# Antibody mutations against a helix-turn-helix protein

An arginine on a helix, with two more arginines close by, marked this site on an HTH cro/C1-type domain-containing protein from Sphingobacteriaceae. The binder was an antibody Fv. All structures and binding effects here were computed and have not been tested by experiment.

Target: MAVHQGDIIERVIRRQGHSLTDLAKLTGVNRRSIYNWFLQPKLKPENIIKIGQAIHHDFSVEFPAQFVPEDFIVPEKPAMVKEETFDAWKEKYIDLLERYNLLLRIANGEVQVPAMHLKSENSASDLIAGS

Starting Fv: VH: EVQLQESGPSLVKPSQTLSLTCSVTGDSITDYPWNWIRKFPGNKLEYMGYISFTGLTEYNPSLKSRISITRDTSKNQYYLQLNSVTTEDTATYYCARNDEDSYMQYWGQGTTLTVSS VL: DVLMTQTPLSLPVSLGDQASISCRSSQSLLYSNGNNNLEWYLQKPGQSPKLLIYKATNRFSGVPDRFSGSGSGTDFTLKISRVEAEDLGVYYCFQRRHSPFTFGAGTKLELK

Here is the predicted structure of the unmutated complex.
């Protein structure tokens, strides 16, 4: 039985009530590209991943031979920029790298830190990027 | 300017098939989702289903065994067929088109259908 | 199916009154980008339904600014700051977050 991927993807999008304008913005393509995706019986796997990540939908449910759920986990986005400058962002990034390096040294037994477990950390597995 | 107009019988007998036409002017039905909605006596609205620009259909599960939405792109029309009607199918039927952002922006005037012996 | 509960079902007003209509959904209508997939429609006597509000809070083009939508998740409100005669009719909330899409039962805005 031939599977029409574009039809299945369109049905999911329509069932969940997503705007095609928003989907185009989130996936970085124009609306014509989205229309063309819906017409295709097979899409490039990277485009299916883009769509699923944009709408937070696990398409391994629909296409289990091609995907696993981990393909549709949205990478943790940087903290929302509250009108911060590039320099402020760079400083946060450097600070995060330094914290990570310290944790690695603690895990290897190189440093003792009595309060390290109290640090607030982001968990990539528990965060969903907004779109 | 997009305009939609419903047409069909005003009276259908129980157990028969209801057939309605939505005629579209000012745009092609090879774009956008095209919907059917009905309003019962007492003002309750029910979303019935759609046909999209690719020909994809999806129906309200409450109607799934009785409803069919089709289109004829050469006539710029889409259709509602509802089988085995009862008096509970008495309603005003609307066709409607989504805009590009999924909102039902354009509606027909509606056509009232009565199911009665 | 997502149940959409509107209150009140009938709202008698005098012209110039403020009006407030509540819509509660049995499931969250929040989309992953922070938008709520809830719409408000008005059906005036003898007319087809017309879109007033989309994404819970946005006025559709040409809708007067006396209409405002608010709420998130499961609780939503439509407010009319000063009711005019052309505002009379039946107001419906509509969700398109979950299939099948569903309407509220309607709120009839009518003169006292």
């Amino acid at each position: 039985m031939a599977v029409h991927q574009g039809d299945i993807i369109e049905r999911v999008i329509r069932r969940q009530g997503h705007s095609l304008t928003d989907l185009a913005k989130l996936t970085g393509v124009n609306r014509r590209s989205i229309y063309n995706w819906f017409l295709q019986p097979k899409l490039k796997p990277e485009n299916i991943i883009k769509i699923g990540q944009a709408i937070h939908h696990d398409f391994s449910v629909e296409f289990p031979a091609q995907f696993v759920p981990e393909d549709f986990i949205v990478p943790e986005k940087p903290a929302m920029v509250k009108e911060e400058t590039f320099d402020a962002w760079k400083e946060k990034y450097i600070d995060l790298l330094e914290r990570y390096n310290l944790l690695l040294r603690i895990a290897n037994g190189e440093v003792q830190v009595p309060a390290m477990h109290l640090k607030s950390e982001n968990s990539a597995s528990d965060l969903i990027a907004g779109s | 300017e997009v305009q939609l107009q419903e047409s069909g019988p005003s009276l259908v007998k129980p157990s028969q098939t209801l057939s309605l036409t939505c005629s579209v002017t000012g745009d092609s039905i090879t774009d956008y989702p095209w919907n059917w909605i009905r309003k019962f006596p007492g003002n309750k609205l029910e979303y019935m289903g759609y046909i999209s620009f690719t020909g994809l259909t999806e129906y309200n599960p409450s109607l799934k065994s009785r409803i069919s939405i089709t289109r004829d792109t050469s006539k710029n029309q889409y259709y509602l067929q509802l089988n085995s009607v009862t008096t509970e199918d008495t309603a005003t039927y609307y066709c409607a088109r989504n805009d590009e952002d999924s909102y039902m922006q354009y509606w027909g005037q509606g056509t009232t259908l009565t199911v009665s012996s | 199916d997502v149940l959409m509960t509107q209150t009140p079902l009938s709202l008698p007003v005098s012209l110039g009154d403020q009006a407030s209509i509540s819509c509660r959904s049995s499931q969250s209508l929040l989309y992953s980008n922070g938008n709520n997939n809830l719409e408000w429609y008005l059906q005036k006597p003898g007319q087809s339904p017309k879109l007033l509000i989309y994404k819970a809070t946005n006025r559709f083009s040409g809708v007067p600014d006396r209409f405002s939508g608010s709420g998130s998740g499961t609780d939503f409100t439509l407010k009319i700051s000063r009711v005019e005669a052309e505002d009379l009719g039946v107001y419906y909330c509509f969700q398109r977050r979950h299939s099948p899409f569903t309407f509220g039962a309607g709120t009839k805005l009518e003169l006292k």

Numbering runs sequentially along each chain. H: and L: mark the antibody's heavy and light chains, and unprefixed residues belong to the target. Each candidate was compared with the baseline, the best design so far.

## Candidate 1

H:E58T with L:F101L made predicted binding much weaker. H:Glu58 in CDR-H2 had lain against Arg11 and formed a salt bridge with Arg15, which L:Phe101 in CDR-L3 also touched. The candidate had no reliable pose, so lost support around Arg15 was only a possible explanation.

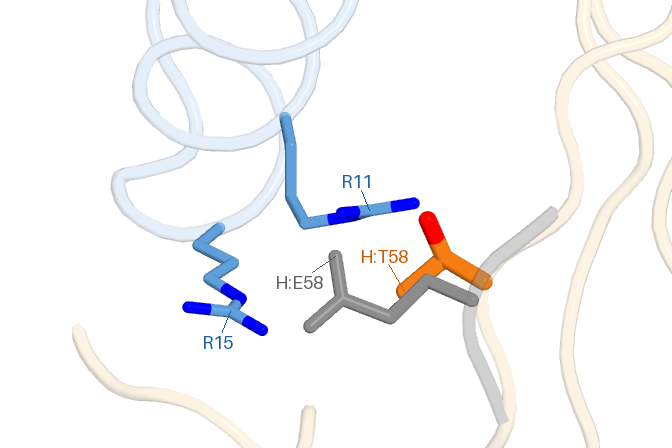
H:E58T laid onto the earlier pose near Arg11 and Arg15, with the old side chain gray, the new one orange and target residues blue. The close-ups each come from a single predicted structure, whose polar contacts are dashed; the text follows the consensus of the predictions, so the two can differ.

## Candidate 2

H:Y50W with L:Y31H gave much stronger predicted binding and became the baseline. In CDR-H2, tryptophan kept the tyrosine's contact with Arg14, offering the arginine a broader aromatic face. In CDR-L1, histidine traded a hydrogen bond to His18 for one to Gln16 and packed against His18 and His56. Either mutation could have supplied the gain.

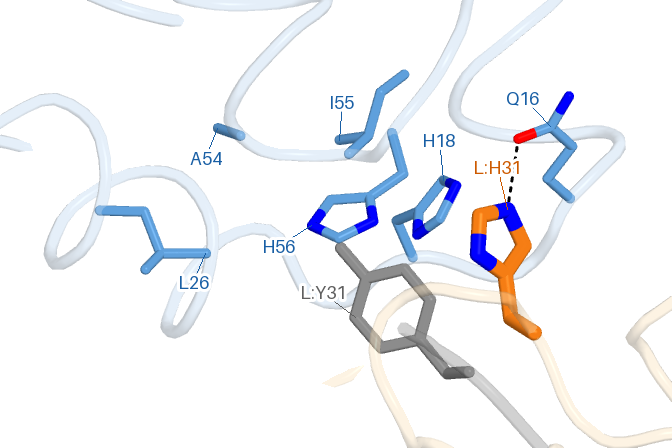
L:Y31H near Gln16, His18 and His56.

## Candidate 3

With H:F53H and H:D101K, predicted binding was much weaker. H:His53 in CDR-H2 stayed against Tyr35 and Phe38 and bonded to the Tyr35 backbone, but lost Leu39. H:Lys101 in CDR-H3 gave up the aspartate's hydrogen bonds to Ser19 and Thr21. A polar ring may have suited the hydrophobic patch poorly.

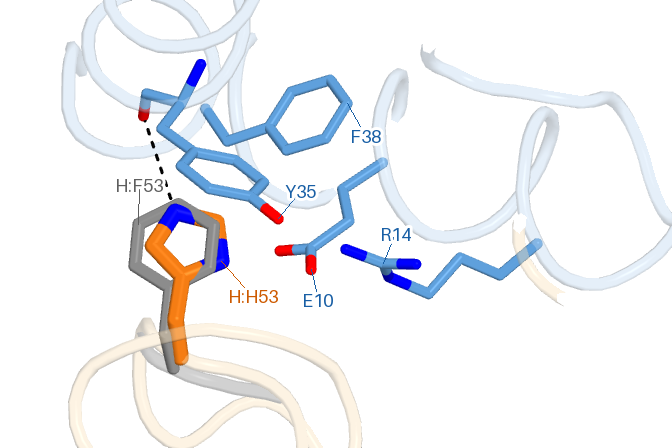
H:F53H near Tyr35 and Phe38, with the old binder laid onto the new pose.

## Candidate 4

H:P33Y strengthened predicted binding and was carried forward. The CDR-H1 proline had touched only Arg14, whereas tyrosine packed against both Arg14 and Glu10 and hydrogen-bonded to Glu10. H:Asn35 and H:Tyr47 also gained bonds to Arg14. This fuller enclosure probably outweighed the CDR-L1 contacts that were lost.

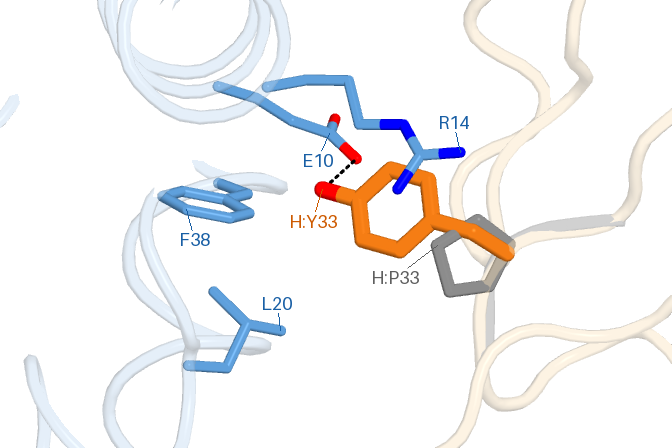
H:P33Y near Glu10 and Arg14, with the old binder laid onto the new pose.

## Candidate 5

Predicted binding weakened with H:D31P. The CDR-H1 aspartate had formed a salt bridge with Arg31 and a hydrogen bond to Tyr35. Proline could offer neither and made no lasting target contact, which likely explained the decline.

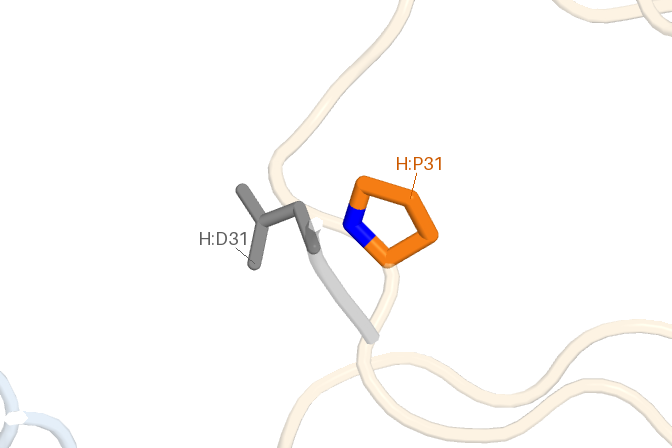
H:D31P with the old binder laid onto the new pose and no target residue close enough to draw.

## Candidate 6

H:T54F left predicted binding about the same and was not kept. Phenylalanine preserved this CDR-H2 position's contact with Leu39, but the hydrogen bonds from H:Thr54 and H:Ser52 to Glu10 disappeared. Renewed CDR-L1 contacts with Gln16 and His56 may have compensated.

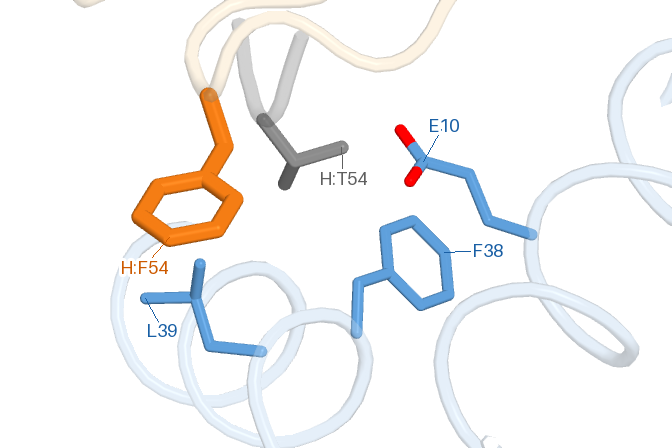
H:T54F near Glu10, Phe38 and Leu39.

## Candidate 7

H:F53Y gave weaker predicted binding. The ring still met Tyr35 and Phe38 but no longer Leu20, and H:Asp31 lost its bridge to Arg31. The added hydroxyl found no hydrogen-bond partner on the target and may have been costly in these nonpolar surroundings.

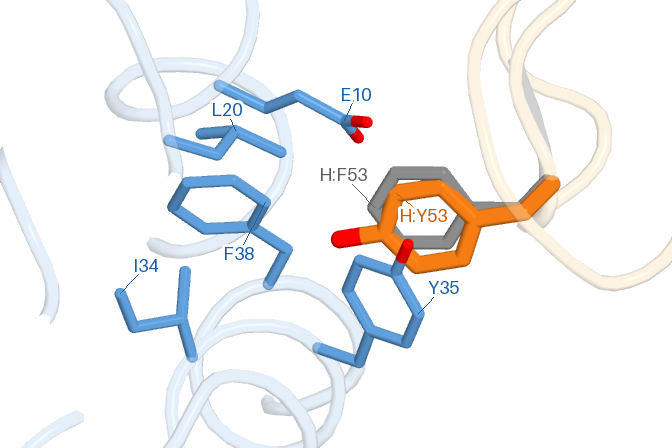
H:F53Y near Leu20, Tyr35 and Phe38.

## Candidate 8

Combining H:F53L and H:S102T weakened predicted binding. Leucine reached only Tyr35, where phenylalanine had also covered Leu20 and Phe38. In CDR-H3, threonine kept the serine's hydrogen bond to the His18 backbone, making the smaller hydrophobic footprint the likelier cause.

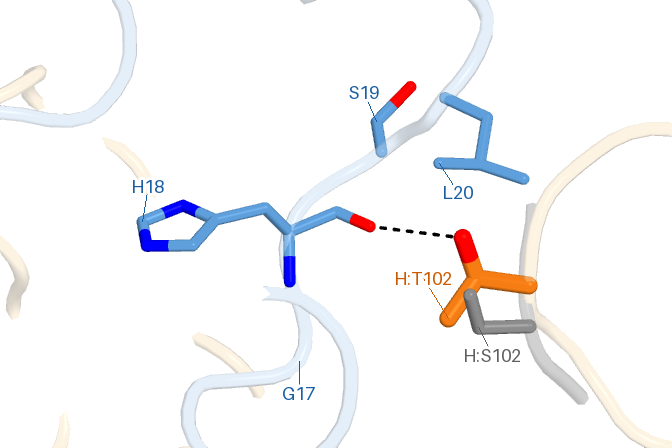
H:S102T near Gly17, His18 and Ser19.

## Candidate 9

For H:Y33E with L:Y31's replacement changed again by L:H31L, predicted binding was weaker. Glutamate formed a salt bridge with Arg14 but lost the tyrosine's contacts with Glu10. Leucine dropped the histidine's bond to the Gln16 backbone and scarcely reached His18. The new charge pair apparently could not offset these losses.

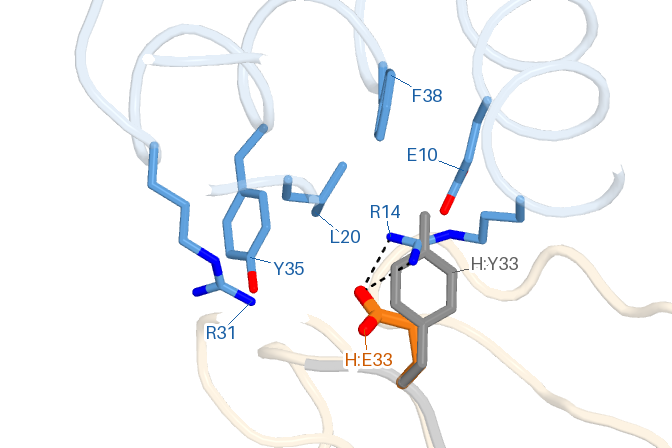
H:Y33E near Glu10 and Arg14.

## Candidate 10

H:F53D with L:F101M was predicted to bind much more weakly. The phenylalanines had covered separate surfaces: Leu20, Tyr35 and Phe38 for the heavy chain, and Arg14 and Arg15 for the light. A charge in the hydrophobic patch was plausibly harmful, but no dependable pose emerged to show it.

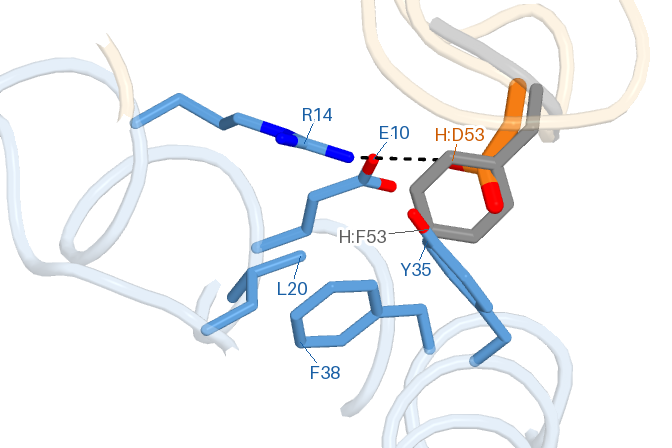
H:F53D near Leu20, Tyr35 and Phe38.

## Candidate 11

H:D101G with L:R96K made little difference to predicted binding, and the baseline stood. Glycine lost a hydrogen bond to Thr21 but also removed a negative charge near Asp22, effects that may have cancelled. In CDR-L3, lysine still bonded to the Gly17 backbone, doing so through its own backbone.

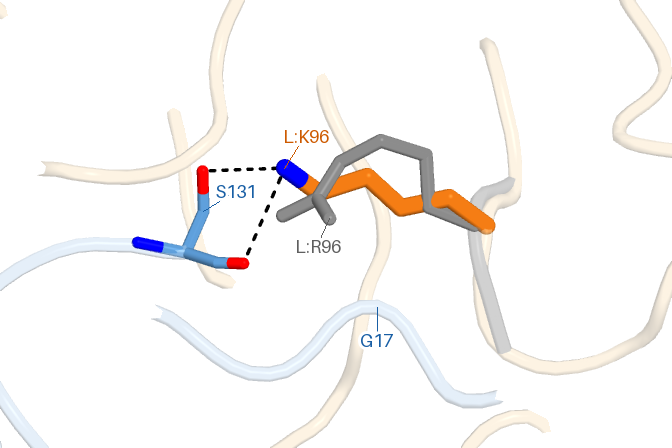
L:R96K near Gly17, with the old binder laid onto the new pose.

## Candidate 12

H:W50D with L:R97W left predicted binding much weaker. Aspartate replaced the tryptophan's packing on Arg14 with a salt bridge, while H:Asn98 lost its bond to that arginine. L:Trp97 in CDR-L3 added contacts with Gln16 and His18, where arginine had contributed little. Like candidate 9, this paired change suggested that Arg14 preferred aromatic cover to an acid.

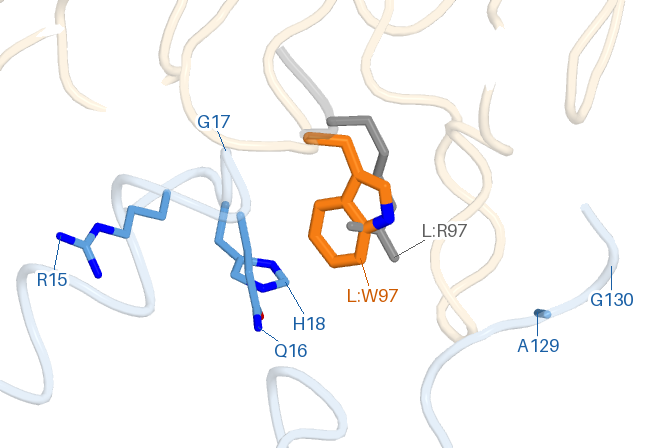
L:R97W near Gln16 and His18.

## Candidate 13

Predicted binding was essentially unchanged by L:S99G, which was not adopted. The CDR-L3 serine had rested against Arg15, and glycine made a backbone-to-backbone hydrogen bond there instead. With contacts both gained and lost elsewhere, the serine side chain appeared dispensable.

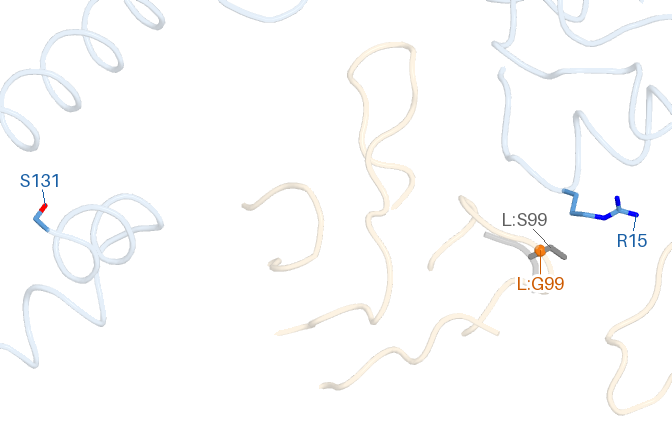
L:S99G near Arg15.

## Candidate 14

H:F53L with L:F101Y produced much weaker predicted binding. Leucine again touched only Tyr35. L:Tyr101 stayed against Arg14 and bonded to its backbone but lost Arg15. The drop exceeded that of candidate 8, hinting that the light-chain mutation carried its own cost.

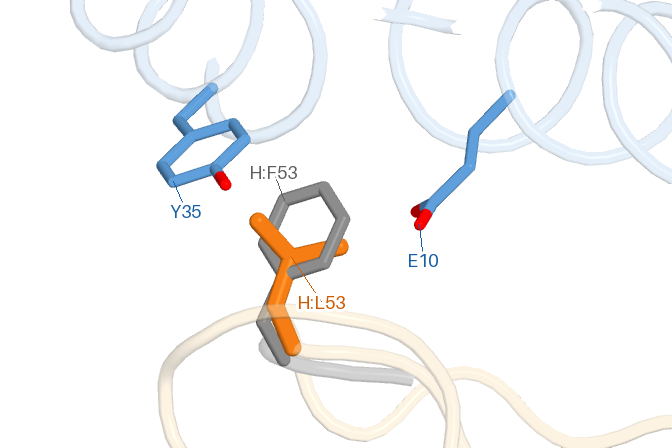
H:F53L near Glu10 and Tyr35, with the old binder laid onto the new pose.

## Candidate 15

With H:E58K and L:S99R, predicted binding became much weaker. H:Glu58 had bridged Arg11 and Arg15, and L:Ser99 had touched Arg15. The antibody adopted a different pose, with both new side chains paired with Asp71 and L:Arg99 against Val68. Repulsion from the target's arginines probably disfavored the original placement.

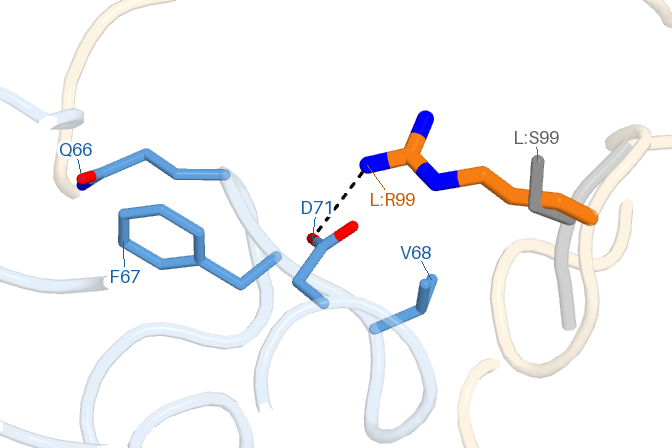
L:S99R near Val68 and Asp71, with the old binder laid onto the new pose.

## Candidate 16

H:T54S with H:L56R gave stronger predicted binding and became the baseline. In CDR-H2, arginine kept the leucine's packing against Asp7, Glu10 and Arg11, adding salt bridges to both acids and a hydrogen bond to the Phe38 backbone. These plausibly outweighed repulsion from Arg11. H:Ser54 lost the threonine's bond to Glu10 and only grazed Leu39. Neither mutation was tested alone.

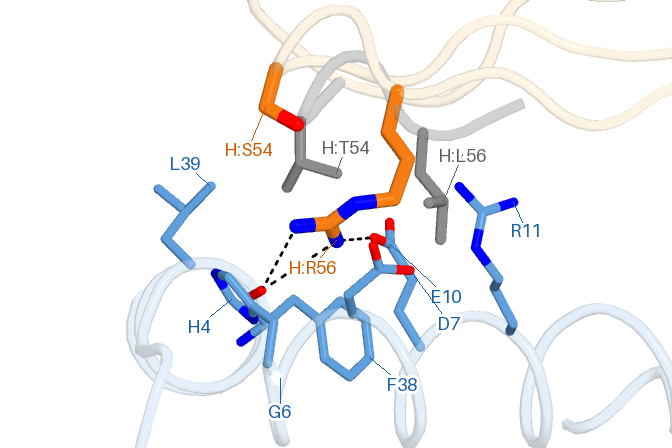
H:L56R and H:T54S near Asp7, Glu10, Arg11, Phe38 and Leu39.

## Candidate 17

H:E58K with H:Y103V made predicted binding much weaker. No reliable pose was found. H:Tyr103 in CDR-H3 had hardly touched Ser19, whereas H:Glu58 had bridged Arg11 and Arg15. The charge reversal was the likelier cause, although a structural role for the tyrosine remained possible.

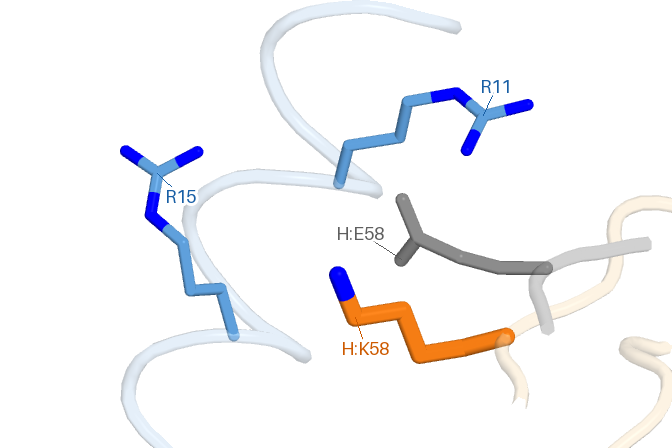
H:E58K near Arg11 and Arg15.

## What the predictions favored

Candidate 16 was the best design, carrying H:P33Y, H:Y50W, H:T54S, H:L56R and L:Y31H. Its interface was modelled with confidence, and its predicted binding was much stronger than that of the starting Fv.

Final Fv: VH: EVQLQESGPSLVKPSQTLSLTCSVTGDSITDYYWNWIRKFPGNKLEYMGWISFSGRTEYNPSLKSRISITRDTSKNQYYLQLNSVTTEDTATYYCARNDEDSYMQYWGQGTTLTVSS VL: DVLMTQTPLSLPVSLGDQASISCRSSQSLLHSNGNNNLEWYLQKPGQSPKLLIYKATNRFSGVPDRFSGSGSGTDFTLKISRVEAEDLGVYYCFQRRHSPFTFGAGTKLELK

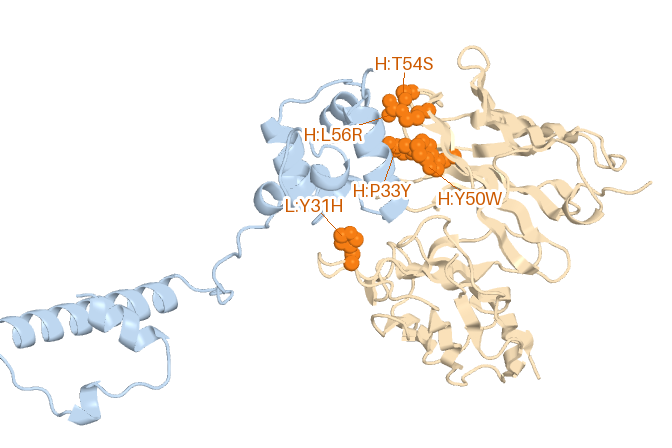
The final complex, with the target pale blue, the binder pale orange and side chains that differ from the start as orange spheres.

The predictions favored aromatic cover for Arg14, from H:Trp50 and from H:Tyr33, which also bonded to Glu10. The hydrophobic patch of Tyr35, Phe38 and Leu39 suited phenylalanine at H:53. Complementary charges surrounded these rings: H:Asp31 for Arg31, H:Arg56 for Asp7 and Glu10, and H:Glu58 for Arg11 and Arg15. On the light chain, L:Phe101 lay against Arg15, while L:His31 gave polar and ring contacts to Gln16, His18 and His56. H:54 and L:99 were more tolerant.

The models argued against tyrosine at H:53 and proline at H:31, each tested alone. Paired mutations also cautioned against smaller or polar residues at H:53, acids in place of the rings covering Arg14, replacing L:Phe101, and removing or reversing the charge of H:Glu58.